Researcher: The target is a polyketide cyclase from an unclassified Candidatus Omnitrophota bacterium: MSNHYHFVTRWRMEGEAAVVYDLLTDPLHYERWWRGPMLKVQELKAPDERGLNQTVCFQMKGGRLPYSLKWESRCIELNKPYYFVSEVNGDFFGKGAWTFKQDGPWVDITFDWDVRVQKPAIRYFSFLLRLFFVANHNWVMRTWQESLHRELIKISRTGS

The starting design is an 80-residue minibinder: NAFEDWRPDLTAKFKNNPEARRRFLAKVKADLRPVSREVRRARRRLRRSGSPADADDLETLLQIQEMLEKIIAFLEELEQ

Predicted starting complex, target first:
């Protein structure tokens, strides 16, 4: 409906797909490398033996939105290091999917964010408030890319 | 502060483009009215319920209202 958003973001950076996968699925270390808006990340359920059902709570303040967002993300499908897919619920409802493709020293990263916004106050608002939301998403994705890239450089220099 | 993150973009788009500024300002003012109405409704709901959900709704609406008011004030300042 009018509260539905579908973003596809593509990044390309030097690094290894498996390292990117591990960084994105390790909530314990997000604070170390994340440099975007204020983000609280809490693992609510550890992944099982196959990596499924890992459940993470995200709470984001700042960026281009005047209000905060909070949602849970549960891993429902994966094939490490090629992709993982999560269902999300809370202020978002839908799916997020990460895909990784190694191309020599480069990794191509795709994030598919296909969600409805379930925050009641937002449902009443016009084109301008939707514009704010889109701008915030783009800003968050840029900041995430920069943070990840910086962390990959750090890892390569230390051999970790 | 979300408005401060928007300030450079608003300046770049509207400082030297008065017609686009006027049109955008009109849209923001038009959106402020229903937001302000929803703030009043949310205050009434919270007074009746006292619930955390209604408090969250009011806080969200107040933050949106403040953002729109700041944008209006800034764009009107650029007119001068």
């Amino acid at each position: 409906m009018s509260n539905h958003y579908h973003f596809v973001t593509r990044w390309r950076m030097e690094g290894e797909a498996a390292v990117v996968y591990d960084l994105l699925t390790d909530p314990l270390h997000y604070e170390r490398w994340w440099r975007g808006p204020m983000l609280k990340v809490q693992e609510l359920k550890a992944p099982d033996e196959r990596g499924l059902n890992q459940t993470v709570c995200f709470q984001m303040k700042g960026g281009r939105l005047p209000y905060s967002l909070k949602w849970e993300s549960r891993c429902i499908e994966l094939n490490k290091p090629y992709y993982f897919v999560s269902e999300v619920n809370g202020d978002f409802f839908g799916k997020g999917a990460w895909t990784f493709k190694q191309d020599g020293p480069w990794v191509d990263i795709t994030f598919d964010w296909d969600v409805r916004v379930q925050k009641p106050a937002i449902r009443y608002f016009s084109f301008l408030l939707r514009l704010f939301f889109v701008a915030n998403h783009n800003w968050v994705m840029r900041t995430w890319q920069e943070s990840l890239h910086r962390e990959l450089i750090k890892i390569s220099r230390t051999g970790s | 502060n979300a408005f401060e993150d928007w300030r450079p973009d608003l300046t770049a788009k509207f400082k030297n483009n008065p017609e686009a500024r006027r049109r955008f300002l009109a849209k923001v003012k038009a959106d402020l009215r229903p937001v302000s109405r929803e703030v009043r409704r949310a205050r009434r709901r919270l007074r009746r319920s006292g619930s955390p959900a209604d408090a969250d709704d009011l806080e969200t609406l107040l933050q949106i209202q403040e953002m729109l008011e700041k944008i209006i004030a800034f764009l009107e300042e650029l007119e001068q």

Where do they meet?

Modeller: The binder's three helices cover target loops around Arg64 to Tyr67 and Lys119 to Ser126, plus a helical stretch bearing Leu128, Leu129 and Phe132. All structures and effects on binding here are a prediction model's plausible guesses, not measurements. Mutated residues are always the binder's, and the partners they touch are the target's.

Researcher: Take Glu4→Asp/Gln63→Gly/Met67→Phe. Glu4 has no steady partner, while in helix 3 Gln63 touches Pro66, and Met67 touches Pro66 and Phe132.

Modeller: The modelled interface improves, making this the incumbent, the design that further mutations build on. Asp4 stays free, Gly63 only grazes Pro66, and Phe67 keeps both partners. Its ring plausibly suits them, though this variant cannot apportion credit.

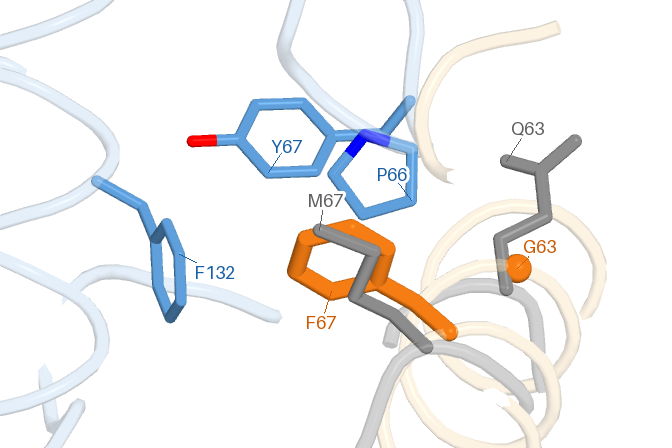
Met67→Phe/Gln63→Gly near target Pro66 and Phe132, with old side chains gray, new ones orange and target residues blue. Dashes in these pictures mark polar contacts in a single prediction; some don't hold up in repeat predictions, and the text doesn't count them.

Researcher: And Leu61→Ala/Ile64→Lys? In helix 3, Leu61 rests on Ala121, and Ile64 on target Tyr67, Phe125 and Leu129.

Modeller: It ranks far worse, with no reliable placement of the binder. Burying a charge among hydrophobic residues is a likely cause.

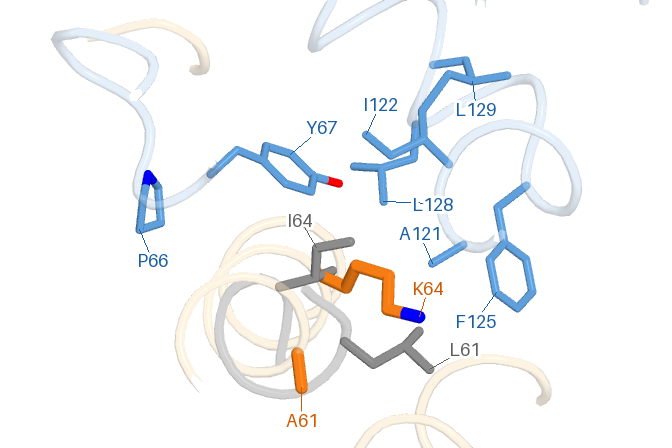
Leu61→Ala/Ile64→Lys near target Tyr67, Ala121 and Leu129.

Researcher: What about Ile64→His/Phe67→Asp, replacing that isoleucine and the ring against Pro66 and Phe132?

Modeller: This scores far below the incumbent, and the binding geometry is uncertain. Polar groups presumably suit these greasy surfaces poorly.

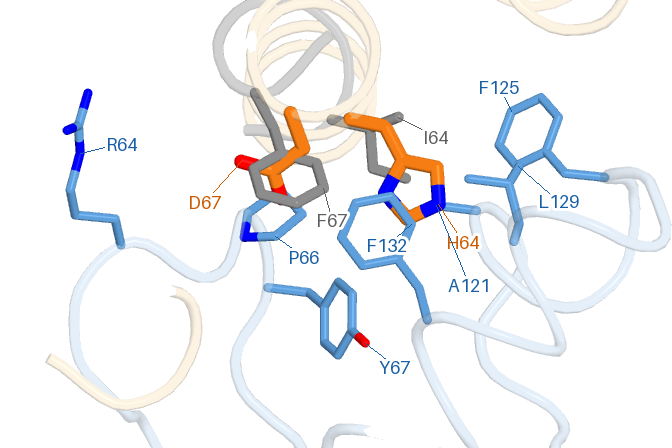
Ile64→His/Phe67→Asp beside target Pro66, Leu129 and Phe132.

Researcher: Ala2 in helix 1 touches Leu65 and Pro66, and binder Gly63 brushes Pro66. What does Ala2→Trp/Gly63→Ile do?

Modeller: The modelled interaction gets weaker. Both new residues contact Pro66, but Phe67 loses it, perhaps through crowding. Binder Asp31 also loses its hydrogen bond to Ser126.

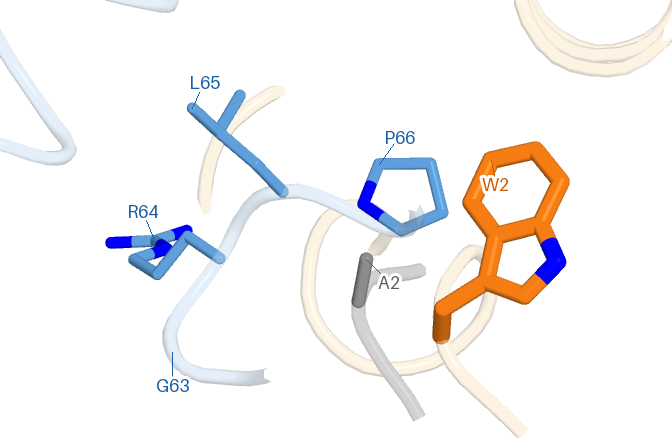
Ala2→Trp beside target Leu65 and Pro66.

Researcher: How about Val35→Thr/Glu38→Arg, at two helix 2 positions without lasting contacts?

Modeller: It ranks better and is carried forward. Thr35 remains unengaged, while Arg38 lies against Ala121 and hydrogen-bonds to the backbones of Pro120 and Ala121. Arginine can donate to carbonyls where glutamate cannot, which may contribute.

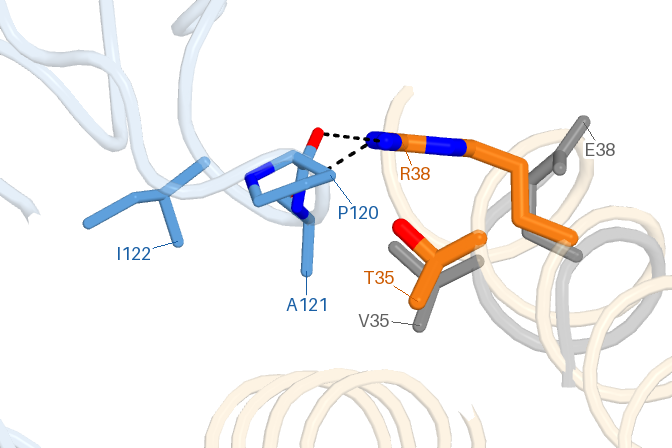
Val35→Thr/Glu38→Arg with target Pro120 and Ala121.

Researcher: Consider Thr60→Val/Phe67→Tyr. Thr60 in helix 3 meets target Tyr67, Lys119 and Ala121, and Phe67 spans Pro66 and Phe132.

Modeller: The ranking is essentially unchanged, so the incumbent stays. Val60 keeps the same partners, and the new tyrosine adds Arg64 and Leu65, bonding to the latter's backbone. Losses elsewhere, including Arg38's bond to Ala121, may offset that.

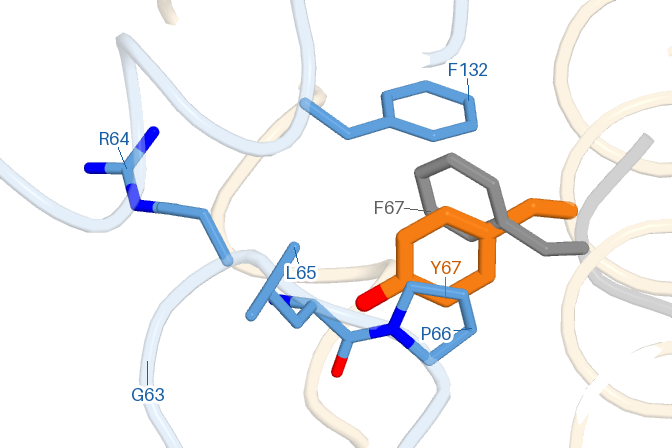
Phe67→Tyr near target Leu65, Pro66 and Phe132.

Researcher: Val28 in helix 2 leans on Leu128. What happens with Val28→Ala?

Modeller: It is expected to enhance affinity and becomes the incumbent. Ala28 hardly reaches Leu128, so the contacts don't explain the gain.

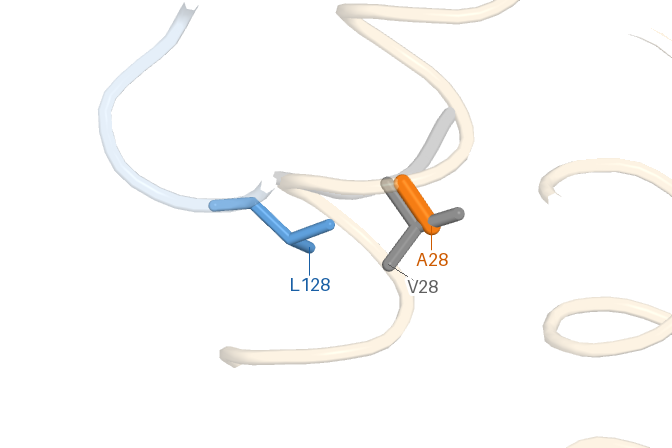
Val28→Ala beside target Leu128.

Researcher: Next is Asp9→Glu/Ile64→Phe/Ile71→Met. Asp9 in helix 1 forms a salt bridge with Arg64, Ile64 touches target Tyr67 and Leu129, and Ile71 in helix 3 touches Phe132.

Modeller: The modelled interface deteriorates. Glu9 adds a bridge to Arg142, but Phe64 trades target Tyr67 for Ile122, Phe125 and Phe132, and Met71 makes only glancing contact. Binder Ala2 loses its packing and Trp6 its bond to Arg64's backbone, suggesting that helix 1 shifts.

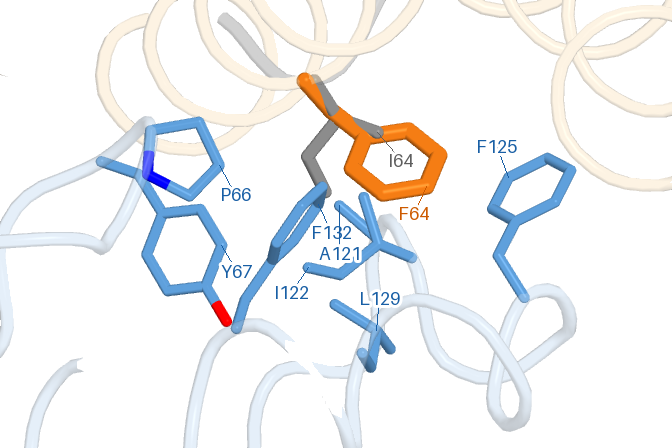
Ile64→Phe among target Tyr67, Ile122, Phe125 and Leu129.

Researcher: And Asp57→Glu/Leu61→Phe/Ile71→Asn? Asp57 hydrogen-bonds to Ala121's backbone, Leu61 touches that alanine, and Ile71 meets Phe132.

Modeller: That ranks far worse. Glu57 loses the bond and skims Pro120, while Phe61 and Asn71 keep their partners. The missing bond or a polar amide against Phe132 could be responsible.

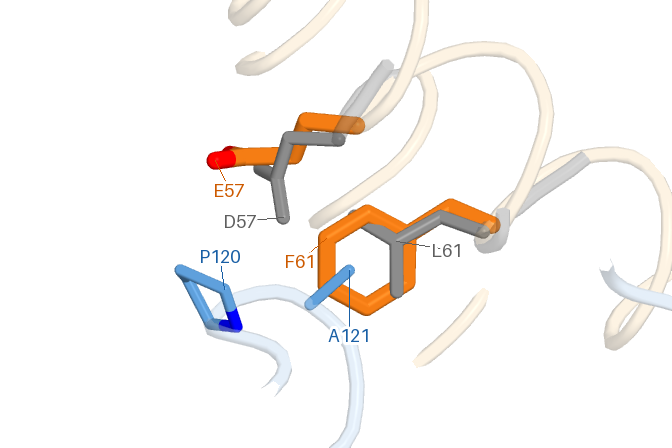
Asp57→Glu/Leu61→Phe near target Pro120 and Ala121.

Researcher: What of Phe24→Tyr/Ile64→Val? Phe24 in helix 2 covers Leu128 and Phe132, and Ile64 spans target Tyr67 and Leu129.

Modeller: The modelled interaction gets much weaker. Tyr24 exchanges Phe132 for Phe127 and Leu131, and Val64 no longer reaches Leu129. Both changes may loosen the hydrophobic centre.

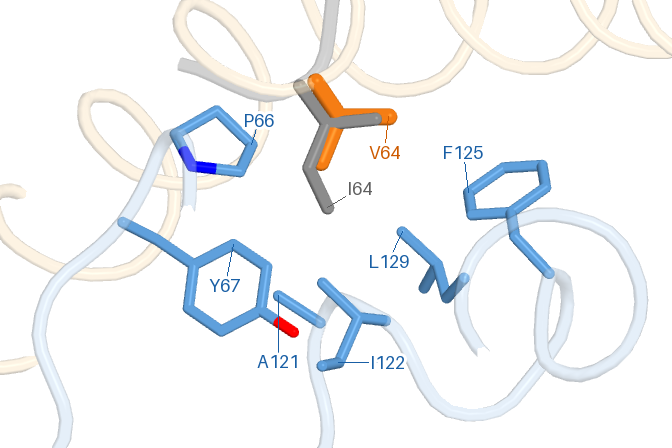
Ile64→Val near target Tyr67 and Leu129.

Researcher: Binder Trp6 bonds to Arg64's backbone and lies against Arg64, Phe132 and Ala135, while Ile71 also touches Phe132. How does Trp6→Val/Ile71→Phe fare?

Modeller: It is expected to reduce affinity sharply. Phe71 adds Leu131, but Val6 loses Phe132 and the hydrogen bond, and Asp9's salt bridge goes too. Valine probably cannot replace an indole that both packs and donates a bond.

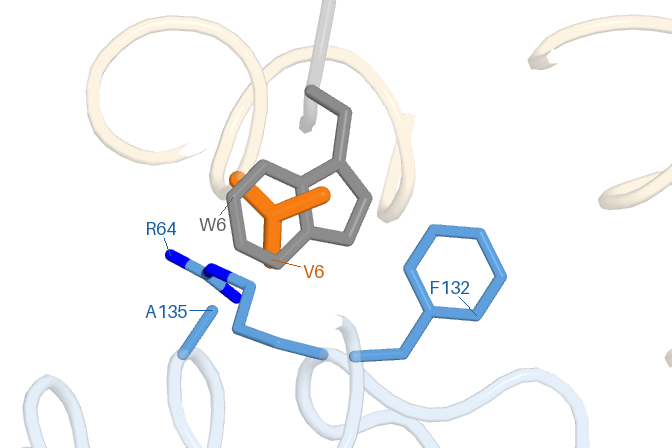
Trp6→Val with target Arg64, Phe132 and Ala135.

Researcher: Take Asp31→Trp/Phe67→Val. Asp31 in helix 2 bonds to Ser126, and Phe67 sits on Pro66 and Phe132.

Modeller: It scores far below the incumbent. Trp31 swaps the bond for contact with Tyr124 and Phe125. Val67 keeps both partners but presumably covers them less fully.

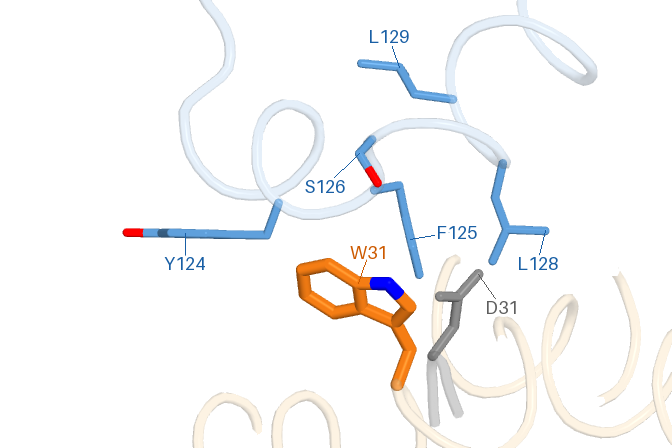
Asp31→Trp near target Tyr124, Phe125 and Ser126.

Researcher: And Asp5→Thr/Thr60→Trp? Asp5 in helix 1 touches Arg64 and bonds to it through its own backbone, while Thr60 nestles among target Tyr67, Lys119 and Ala121.

Modeller: The modelled interface deteriorates markedly. Thr5 keeps only the bond. Trp60 adds Phe125 and a bond to Ser68's backbone, but Leu61 leaves Ala121, so the indole may be too bulky here.

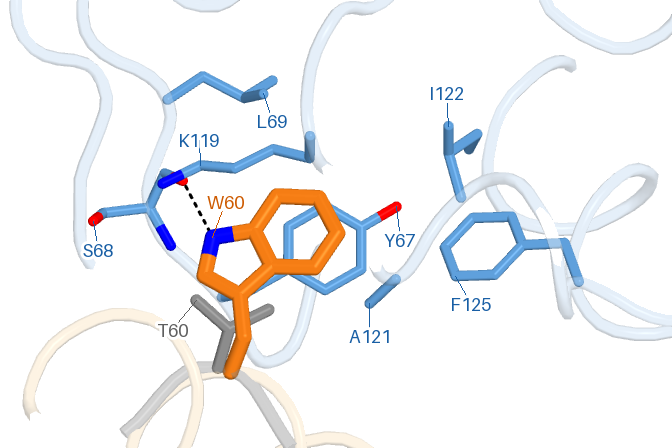
Thr60→Trp among target Tyr67, Ser68, Lys119 and Phe125.

Researcher: What about Ile64→Thr/Phe67→Gln, where the isoleucine meets target Tyr67 and Leu129, and the ring meets Pro66 and Phe132?

Modeller: This ranks far worse. Thr64 only brushes its neighbours, and Gln67 retains both partners. Even uncharged polar residues seem poorly matched to this patch.

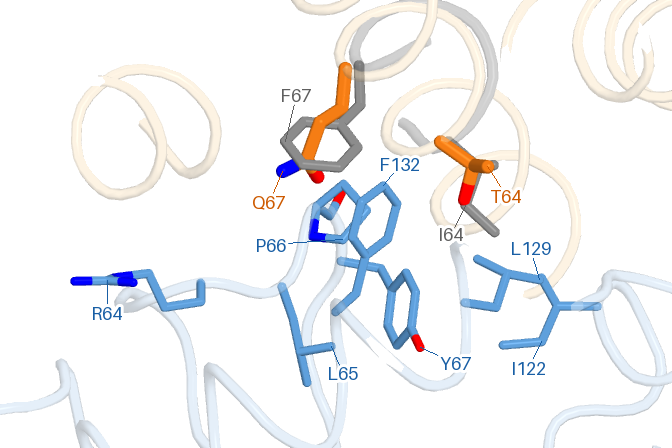
Ile64→Thr/Phe67→Gln near target Pro66, Tyr67, Leu129 and Phe132.

Researcher: How does Phe67→Tyr do alone, at that contact with Pro66 and Phe132?

Modeller: The modelled interaction becomes much weaker. The tyrosine adds Arg64 and Leu65 and bonds to Arg64's backbone, but Ala2 loses Pro66. Accommodating the hydroxyl may disturb the fit. The earlier, neutral variant had Val60 and Val28, so context appears to matter.

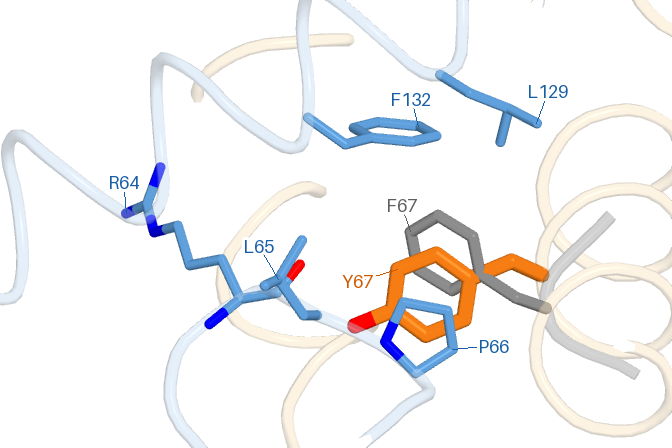
Phe67→Tyr beside target Arg64, Pro66 and Phe132.

Researcher: Consider Asp57→Lys/Ile71→Lys, at the bond to Ala121 and the contact with Phe132.

Modeller: It scores far below the incumbent and yields no trustworthy arrangement. Lys71 would put a charge by an aromatic surface, and Lys57 cannot accept a hydrogen bond. Either could matter.

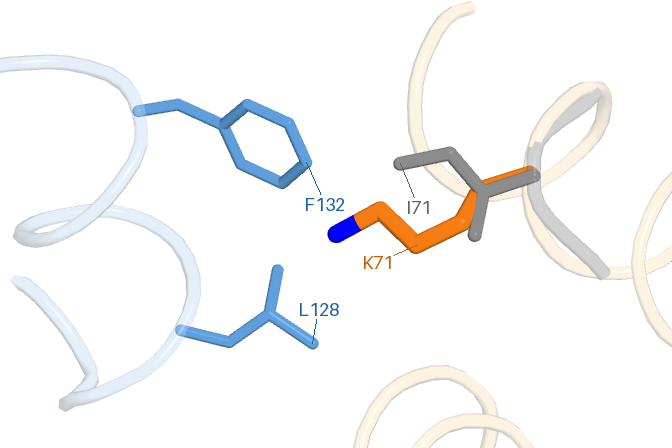
Ile71→Lys laid onto the earlier design's pose, near target Leu128 and Phe132.

Researcher: And Ala2→Leu/Leu61→Phe? Ala2 touches Leu65 and Pro66, and Leu61 touches Ala121.

Modeller: The pair is expected to reduce affinity. Leu2 adds Arg64 and Phe61 keeps Ala121, so the contacts offer no clear reason.

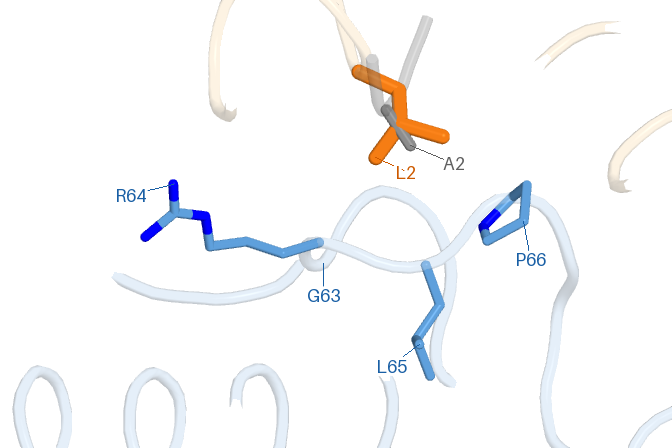
Ala2→Leu beside target Arg64, Leu65 and Pro66.

Researcher: What does Phe67→Met do, restoring the starting residue against Pro66 and Phe132?

Modeller: It ranks far worse, although methionine reaches both partners. This isolates phenylalanine's value in the incumbent: a flat, rigid ring probably fits these two rings better than a flexible chain does.

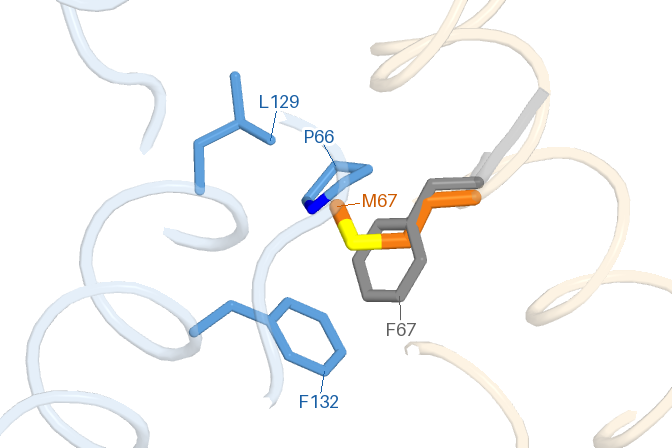
Phe67→Met with target Pro66 and Phe132.

Researcher: How about Asp5→Gly/Glu66→Asp? Asp5 packs against and bonds to Arg64, while Glu66 in helix 3 has no steady partner.

Modeller: This scores above the incumbent and replaces it. Gly5 keeps the backbone bond, which needs no side chain, and Asp66 stays unengaged. The contacts leave the improvement unexplained.

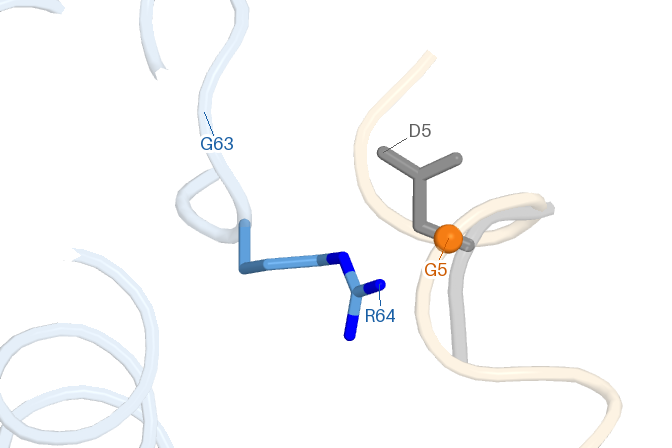
Asp5→Gly near target Gly63 and Arg64.

Researcher: Which design is best overall?

Modeller: That last one, which ranks far better than the start and has a confidently predicted interface. It carries Glu4→Asp/Asp5→Gly/Val28→Ala/Val35→Thr/Glu38→Arg/Gln63→Gly/Glu66→Asp/Met67→Phe.

Its sequence is: NAFDGWRPDLTAKFKNNPEARRRFLAKAKADLRPTSRRVRRARRRLRRSGSPADADDLETLLGIQDFLEKIIAFLEELEQ

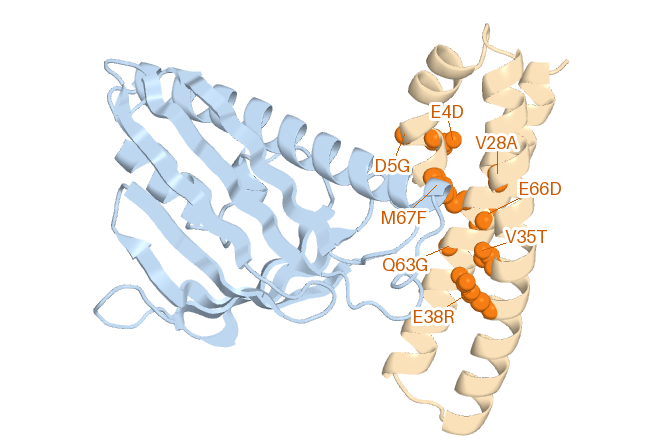
The final complex, with the target pale blue, the binder pale orange and side chains that differ from the start as orange spheres.

Researcher: What does this target want from a binder?

Modeller: The predictions favor a closely fitted hydrophobic centre: binder Trp6, Phe24, Phe67 and Ile71 around target Phe132, with Ile64 against target Tyr67 and Leu129. Single mutations support phenylalanine at binder position 67 and alanine at 28. The other preferences are less certain because those mutations came in groups.

Around the centre, they favor compact Ala2 and Thr60, Leu61 against Ala121, salt bridges from Asp9 to Arg64 and Asp56 to Lys119, and hydrogen bonds from Gly5 and Trp6 to Arg64 and from Asp31 to Ser126. Binder Arg38 is retained, though its loop bonds are absent from the final interface.

They disfavor variants with polar or charged residues at binder positions 64, 67 and 71, smaller ones at 6 and 64, or extra bulk at 2, 31, 60, 61 and 64. Added contacts often accompany a worse ranking, so preserving the central fit appears to matter more than touching more of the target.